Researcher: The target is a DUF4258 domain-containing protein from Streptomycetaceae, possibly just one domain of it: MSEVPLEEAEPARKAFGDLTEGERDAVREALAVIARDPTAGREIPGWRPPSVEYTYTTPLARDSAEAITVVYTHTPGMGVTVVYYFRDPQVVD

The starting nanobody, numbered sequentially rather than by an antibody scheme, is: QLQLVESGGGLVQAGGSMRLSCAASRNTIHAIRGWHRQAPGKQRELVAKILFGITGYADSVKGRFTISRDNTKNTVYLQMNSLKVEDTAVYYCFALDLATLREYWGQGTQVTVSS

The predicted pose of the binder on its target:
Amino acid sequence: MSEVPLEEAEPARKAFGDLTEGERDAVREALAVIARDPTAGREIPGWRPPSVEYTYTTPLARDSAEAITVVYTHTPGMGVTVVYYFRDPQVVD
Amino acid sequence: QLQLVESGGGLVQAGGSMRLSCAASRNTIHAIRGWHRQAPGKQRELVAKILFGITGYADSVKGRFTISRDNTKNTVYLQMNSLKVEDTAVYYCFALDLATLREYWGQGTQVTVSS
Repeated sequence: MSEVPLEEAEPARKAFGDLTEGERDAVREALAVIARDPTAGREIPGWRPPSVEYTYTTPLARDSAEAITVVYTHTPGMGVTVVYYFRDPQVVD
Repeated sequence: QLQLVESGGGLVQAGGSMRLSCAASRNTIHAIRGWHRQAPGKQRELVAKILFGITGYADSVKGRFTISRDNTKNTVYLQMNSLKVEDTAVYYCFALDLATLREYWGQGTQVTVSS
């Protein structure tokens, strides 16, 4: 299956630089999955055409035990734009 | 856990303006914030959302409504200009945790636009 074009927005590029190498590897694997199937992520509710927003959460990174959440948009027929990356936050009461 | 407190709302004449506020009880840096509305007999619909300064709007409100965020107060605002009778609805603020996709909702505030 061919891969769709994938670009990173400026906030994503900056956030990528703050990741550990293990986290970057986990993200690279996730981006490969997303490029082959842009619907692989979990759809963010309430989104409407022309683009659909998703999150995709990596397995735990080998060197930090953190999962990284990829936030991206898919515009069918156009491609994927990665908007941001963040470490899976813990909501603490 | 996460609590959202709305303020604003009420009665306004068509063509008028109104500002809604939604304060969060905790840091929401990894959450989409925004507003939905529900008119009588209709399904709740997304009105506006914001994440890291990136905004999105329903087509019906583009150019009239503006969402903004004050990071120092964990508060989002919805500025509603050129209000129309069809904007009459209960407006609910929300936060959507991007890691879990859990949604948190405010209590809702009535906006009534009279002709």

Modeller: Every structure and binding outcome here comes from a structure prediction model, and none is measured in an experiment.

Researcher: What happens with tyrosine in place of Leu98 and serine in place of Thr100, both in the binder's CDR3?

Modeller: The pair is expected to hurt, so the starting sequence remains the working design. Leu98 nestles against the target's Ile44, Thr55 and Phe86, while Thr100 only grazes target Arg42. The variant cannot be placed reliably, leaving its contacts unknown. Tyrosine may be too bulky for leucine's site, but this step does not separate the substitutions.

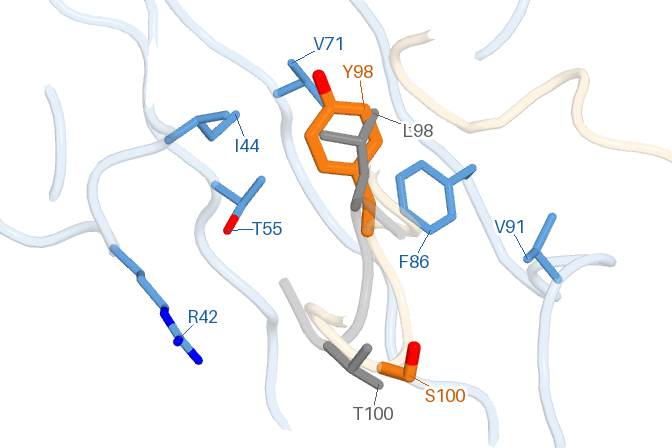
Tyrosine in place of Leu98 and serine in place of Thr100, with old side chains gray, new ones orange, and target residues including Arg42, Ile44 and Phe86 blue. These views use one predicted model apiece and draw its polar contacts as dashes; the discussion ignores those that don't recur across predictions.

Researcher: And serine in place of Ala99, in the same loop?

Modeller: Computed binding goes up, and Ser99 joins the working design. Alanine makes only glancing contact with the target's Arg42, Thr57, Phe86 and Asp88. Serine forms a hydrogen bond to target Asp88 and a backbone hydrogen bond to Arg42, and rests against Gln90. Its hydroxyl probably suits this polar spot by offering a bonding partner with little extra bulk.

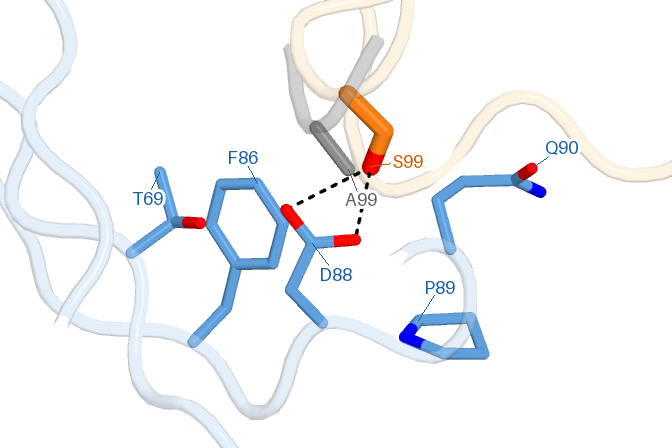
Serine in place of Ala99, beside target Phe86, Asp88 and Gln90.

Researcher: What about methionine in place of Ile32 in CDR1, with alanine in place of Ser99?

Modeller: That comes out behind in the prediction. Methionine lies against target Ile44, as isoleucine does. Alanine touches target Pro89 but gives up serine's hydrogen bonds. Elsewhere, binder Leu96 loses target Ile44, while binder His30 and Leu46 pick up target Gln90 and Gly46, respectively. Given the previous step, removing serine is a likely cost; methionine's own effect is unclear.

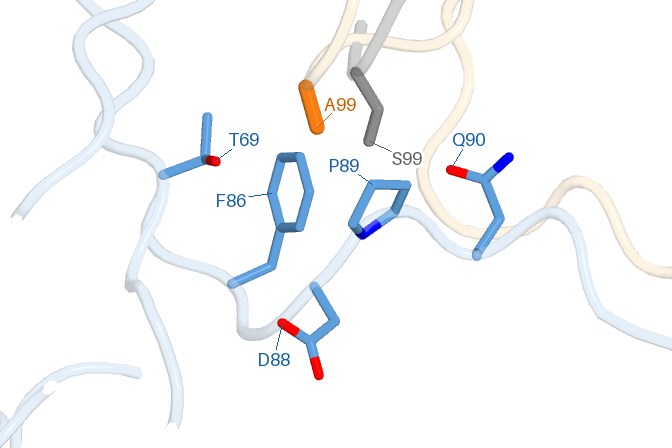
Alanine in place of Ser99, near target Asp88, Pro89 and Gln90.

Researcher: In CDR2, how does lysine in place of both Gly56 and Ala58 fare?

Modeller: The prediction is about level, and neither is kept. Gly56 skims target Trp47 and Ala58 skims target Arg48, whereas both lysines lean on Trp47. Their long hydrocarbon stems can lie along an aromatic ring, but the added contact brings no evident benefit.

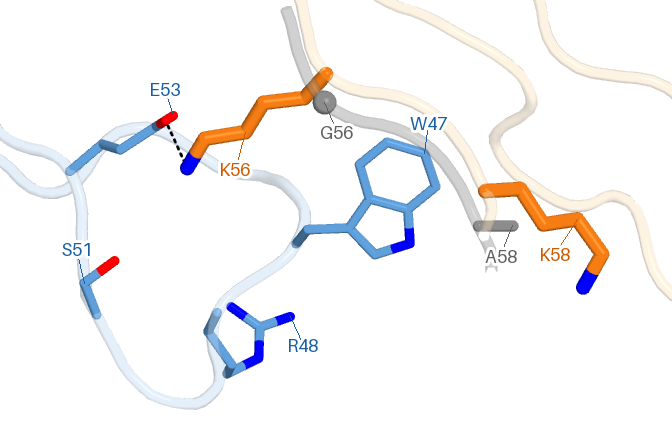
Lysine in place of Gly56 and of Ala58, with target Trp47, Arg48 and Glu53.

Researcher: Suppose we take phenylalanine in place of His30 in CDR1 and asparagine in place of Lys49 in CDR2?

Modeller: The modelled interface deteriorates. His30 sits against target Phe86, and phenylalanine extends that contact to Tyr84 and Pro89. Asparagine retains lysine's contact with target Trp47 but, being shorter and uncharged, loses the salt bridge to target Glu53. That loss may outweigh the extra packing, although neither substitution appears alone.

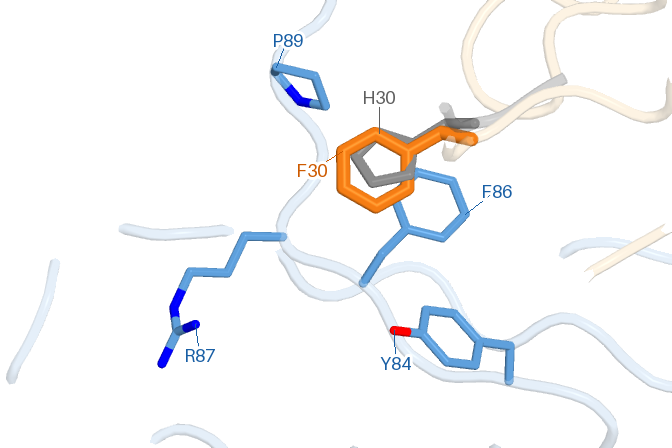
Phenylalanine in place of His30, near target Tyr84, Phe86 and Pro89.

Researcher: What does glutamate in place of Ser99 do?

Modeller: Computed binding goes down, so serine stays. Glutamate touches the target's Phe86 and Pro89 and hydrogen bonds to Gln90, but the bonds to target Arg42 and Asp88 disappear. It also brings a negative charge close to Asp88, so repulsion probably adds to the cost.

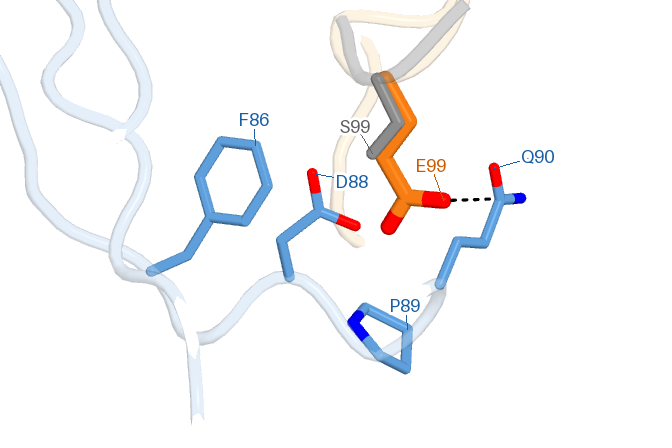
Glutamate in place of Ser99, with target Phe86, Asp88, Pro89 and Gln90.

Researcher: And phenylalanine in place of Leu98?

Modeller: It is expected to hurt. Leucine's fit against target Ile44, Thr55 and Phe86 gives way to a complex too uncertain to read. Since this substitution stands alone, it suggests that being hydrophobic is not enough here: a broad, rigid ring may not fit where a branched side chain does.

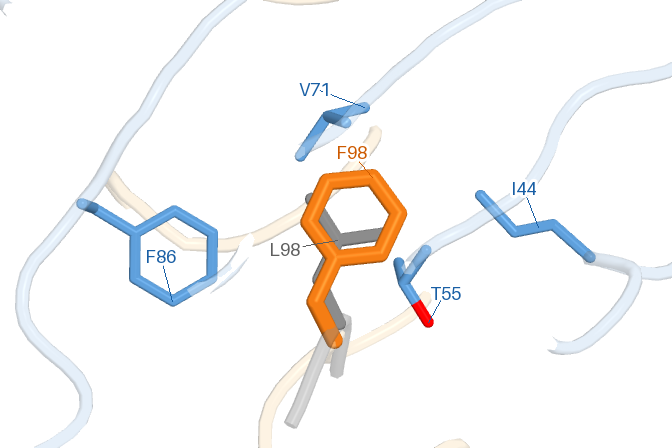
Phenylalanine in place of Leu98, among target Ile44, Thr55, Val71 and Phe86.

Researcher: How about isoleucine in place of Lys49 and valine in place of Leu51, both in CDR2?

Modeller: This variant comes out far behind in the prediction, with no dependable placement on the target. In the working design, Lys49 lies against target Trp47 and pairs with Glu53, while Leu51 just brushes target Val71. Isoleucine cannot form that salt bridge, which again points to the lysine's charge, though valine may share the blame.

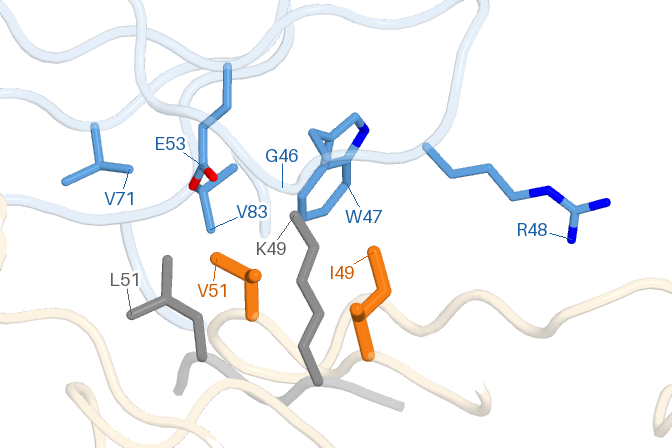
Isoleucine in place of Lys49 and valine in place of Leu51, with target Trp47, Glu53 and Val71.

Researcher: What comes of valine in place of Phe52 in CDR2, together with arginine in place of Ser99?

Modeller: Computed binding hardly moves, and the working design stays as it is. Valine keeps phenylalanine's contact with target Tyr84 and adds Pro11, in a target helix. Arginine trades serine's hydrogen bonds for packing against target Phe86 and Asp88, and its positive charge should be acceptable beside that aspartate. Both substitutions could be neutral, or one could offset the other.

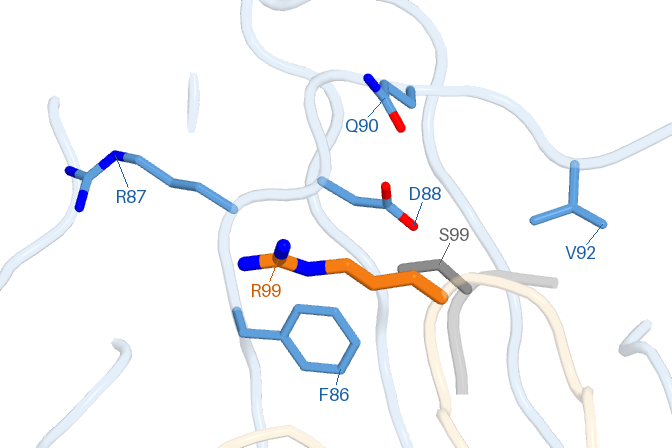
Arginine in place of Ser99, near target Phe86, Asp88 and Gln90.

Researcher: And valine in place of Phe52 with serine in place of Gly56?

Modeller: The modelled interface improves, and both enter the working design alongside Ser99. Valine again touches target Pro11 as well as Tyr84. Ser56 has no lasting contact, where glycine grazes target Trp47. Binder His30 also gains packing and a hydrogen bond with Tyr84. The smaller valine may let the loops settle around that tyrosine, but the credit belongs to the pair.

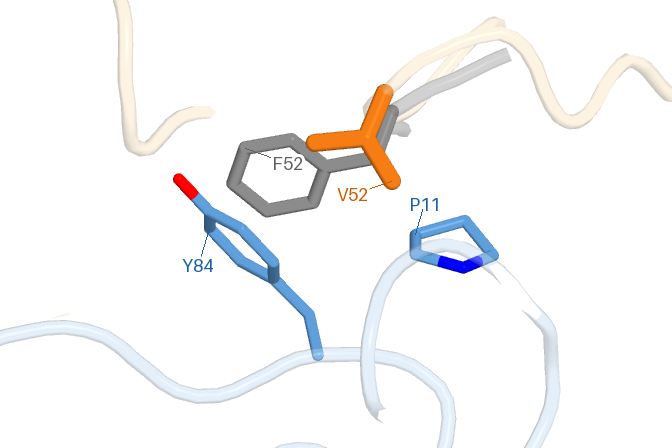
Valine in place of Phe52, beside target Pro11 and Tyr84.

Researcher: From there, what about tryptophan in place of Leu98?

Modeller: Computed binding goes down sharply. Leucine is tucked against target Ile44 and Phe86 in the working design, whereas the variant has no trustworthy arrangement. Tryptophan's double ring is probably too large for this site.

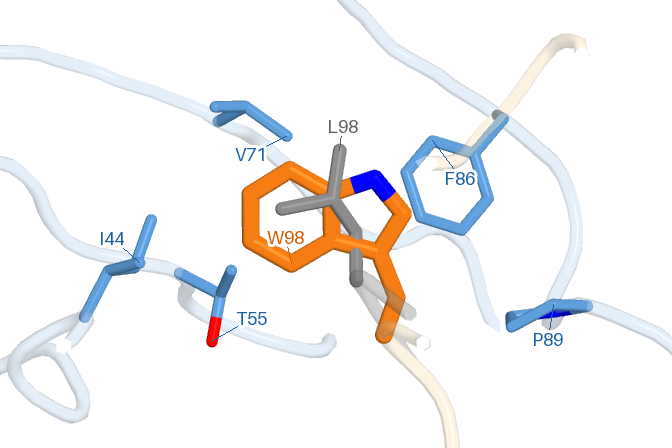
Tryptophan in place of Leu98, among target Ile44, Thr55, Val71 and Phe86.

Researcher: How does phenylalanine in place of Leu98 do in this working design?

Modeller: It is expected to hurt badly. Leucine's contacts with target Ile44 and Phe86 again have no reliable counterpart. Phenylalanine falls behind with and without the CDR2 substitutions, which strengthens the inference that this site prefers leucine's shape to a ring.

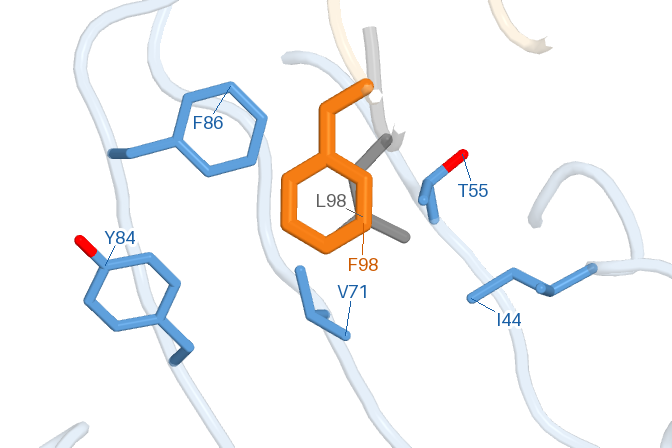
Phenylalanine in place of Leu98, overlaid on the earlier design's pose, with target Ile44, Thr55, Val71 and Phe86.

Researcher: In CDR1, what happens with leucine in place of His30 and phenylalanine in place of Ile32?

Modeller: The modelled interface deteriorates markedly. Leu30 touches target Phe86 and Pro89 but loses histidine's hydrogen bond and packing with Tyr84. Phe32, like isoleucine in the working design, only skims target Ile44 and Glu53, and binder Leu98 loses its contact with Ile44. The added bulk may disturb neighbouring packing, though either substitution could be responsible.

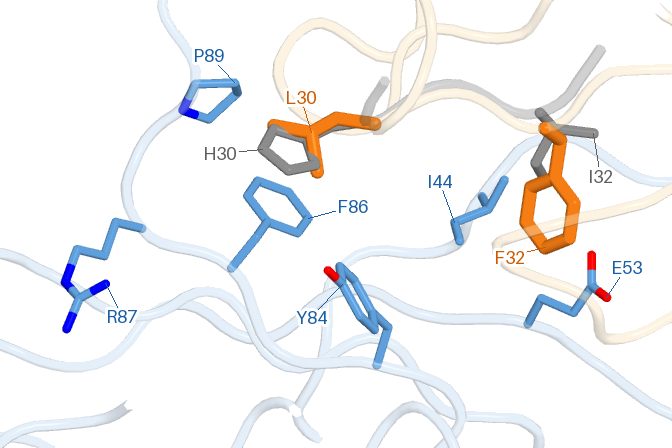
Leucine in place of His30 and phenylalanine in place of Ile32, with target Ile44, Glu53, Tyr84 and Phe86.

Researcher: What about tyrosine in place of Val52 and aspartate in place of Ser99?

Modeller: In the prediction they come out far behind, and the binder's position is uncertain. Val52 fits against target Pro11 and Tyr84, and Ser99 hydrogen bonds to target Asp88. Aspartate plausibly repels Asp88, as glutamate seems to. Tyrosine also restores a large ring at binder position 52, and the effects cannot be disentangled.

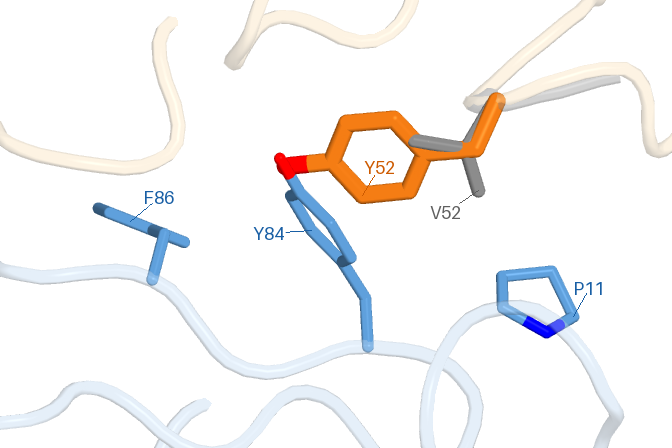
Tyrosine in place of Val52, overlaid on the earlier design's pose, with target Pro11, Tyr84 and Phe86.

Researcher: And glutamine in place of Tyr57, in CDR2?

Modeller: Computed binding is essentially unchanged, so tyrosine stays. It has no persistent target contact in the working design, and glutamine scarcely reaches target Trp47. Neither side chain appears to contribute much.

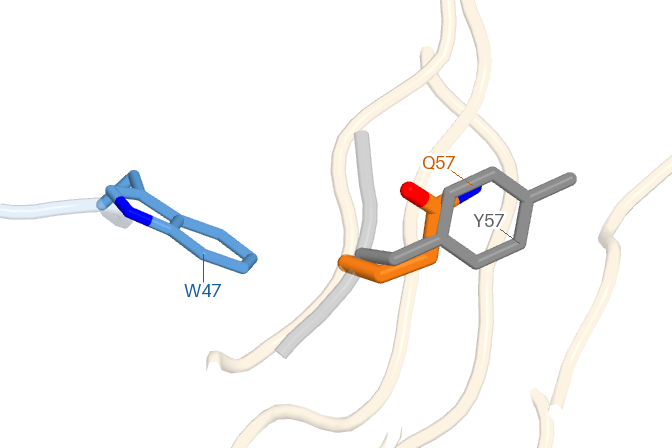
Glutamine in place of Tyr57, near target Trp47.

Researcher: How do asparagine in place of His30 in CDR1 and isoleucine in place of Leu96 in CDR3 fare?

Modeller: Together they come out ahead in the prediction, and both are kept. Asn30 retains target Phe86 but gives up histidine's contacts with Tyr84, so that hydrogen bond seems dispensable. Ile96 lies against target Ile44 and Pro45, as leucine does. The gains are nearby: binder Leu98 meets target Thr55, binder Leu101 meets target Ile44, and binder Glu103 meets target Pro45. Isoleucine's different branching may seat CDR3 more snugly, but neither substitution is isolated.

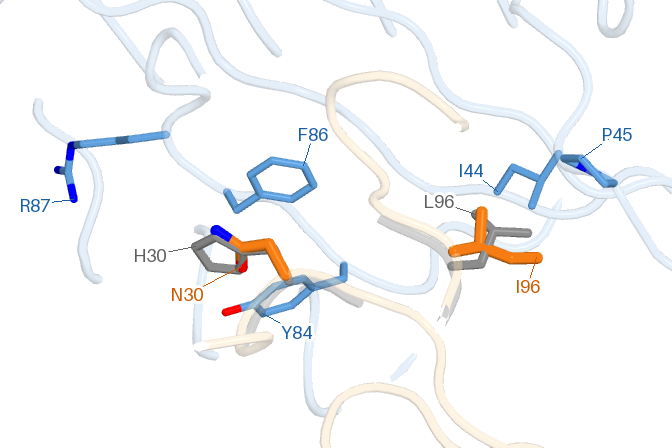
Asparagine in place of His30 and isoleucine in place of Leu96, with target Ile44, Pro45, Tyr84 and Phe86.

Researcher: Which design is best overall?

Modeller: The one carrying Asn30, Val52, Ser56, Ile96 and Ser99. It comes out far ahead of the start in the prediction, with moderate confidence in its modelled interface: QLQLVESGGGLVQAGGSMRLSCAASRNTINAIRGWHRQAPGKQRELVAKILVGITSYADSVKGRFTISRDNTKNTVYLQMNSLKVEDTAVYYCFAIDLSTLREYWGQGTQVTVSS

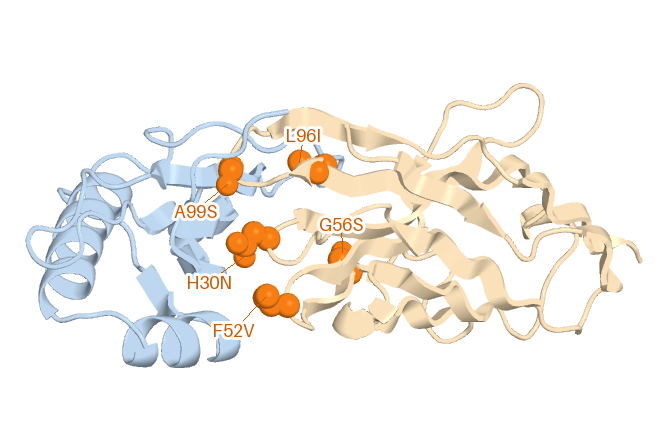
The whole final complex, with the target pale blue, the binder pale orange and side chains that differ from the start as orange spheres.

Researcher: So what does this target want from a binder?

Modeller: The predictions favor aliphatic CDR3 side chains around target Ile44. Binder Leu98 sits among the target's Ile44, Thr55, Val71 and Phe86, while Ile96 extends the packing to target Pro45 and Leu101 to target Arg42. They also favor partners for the target's acidic residues: a small hydrogen bond donor, Ser99, for Asp88, and probably a positive charge, Lys49, for Glu53.

Compact side chains do well beside the target's aromatic strand residues, with binder Val52 against Tyr84 and Asn30 against Phe86, though that evidence comes from paired substitutions. Extra contact with target Trp47 from binder positions 56 to 58 offers little predicted gain.

The predictions argue most clearly against aromatic rings at binder position 98 and negative charge at 99. Less certainly, they disfavor removing Lys49 or putting large hydrophobic side chains at 30.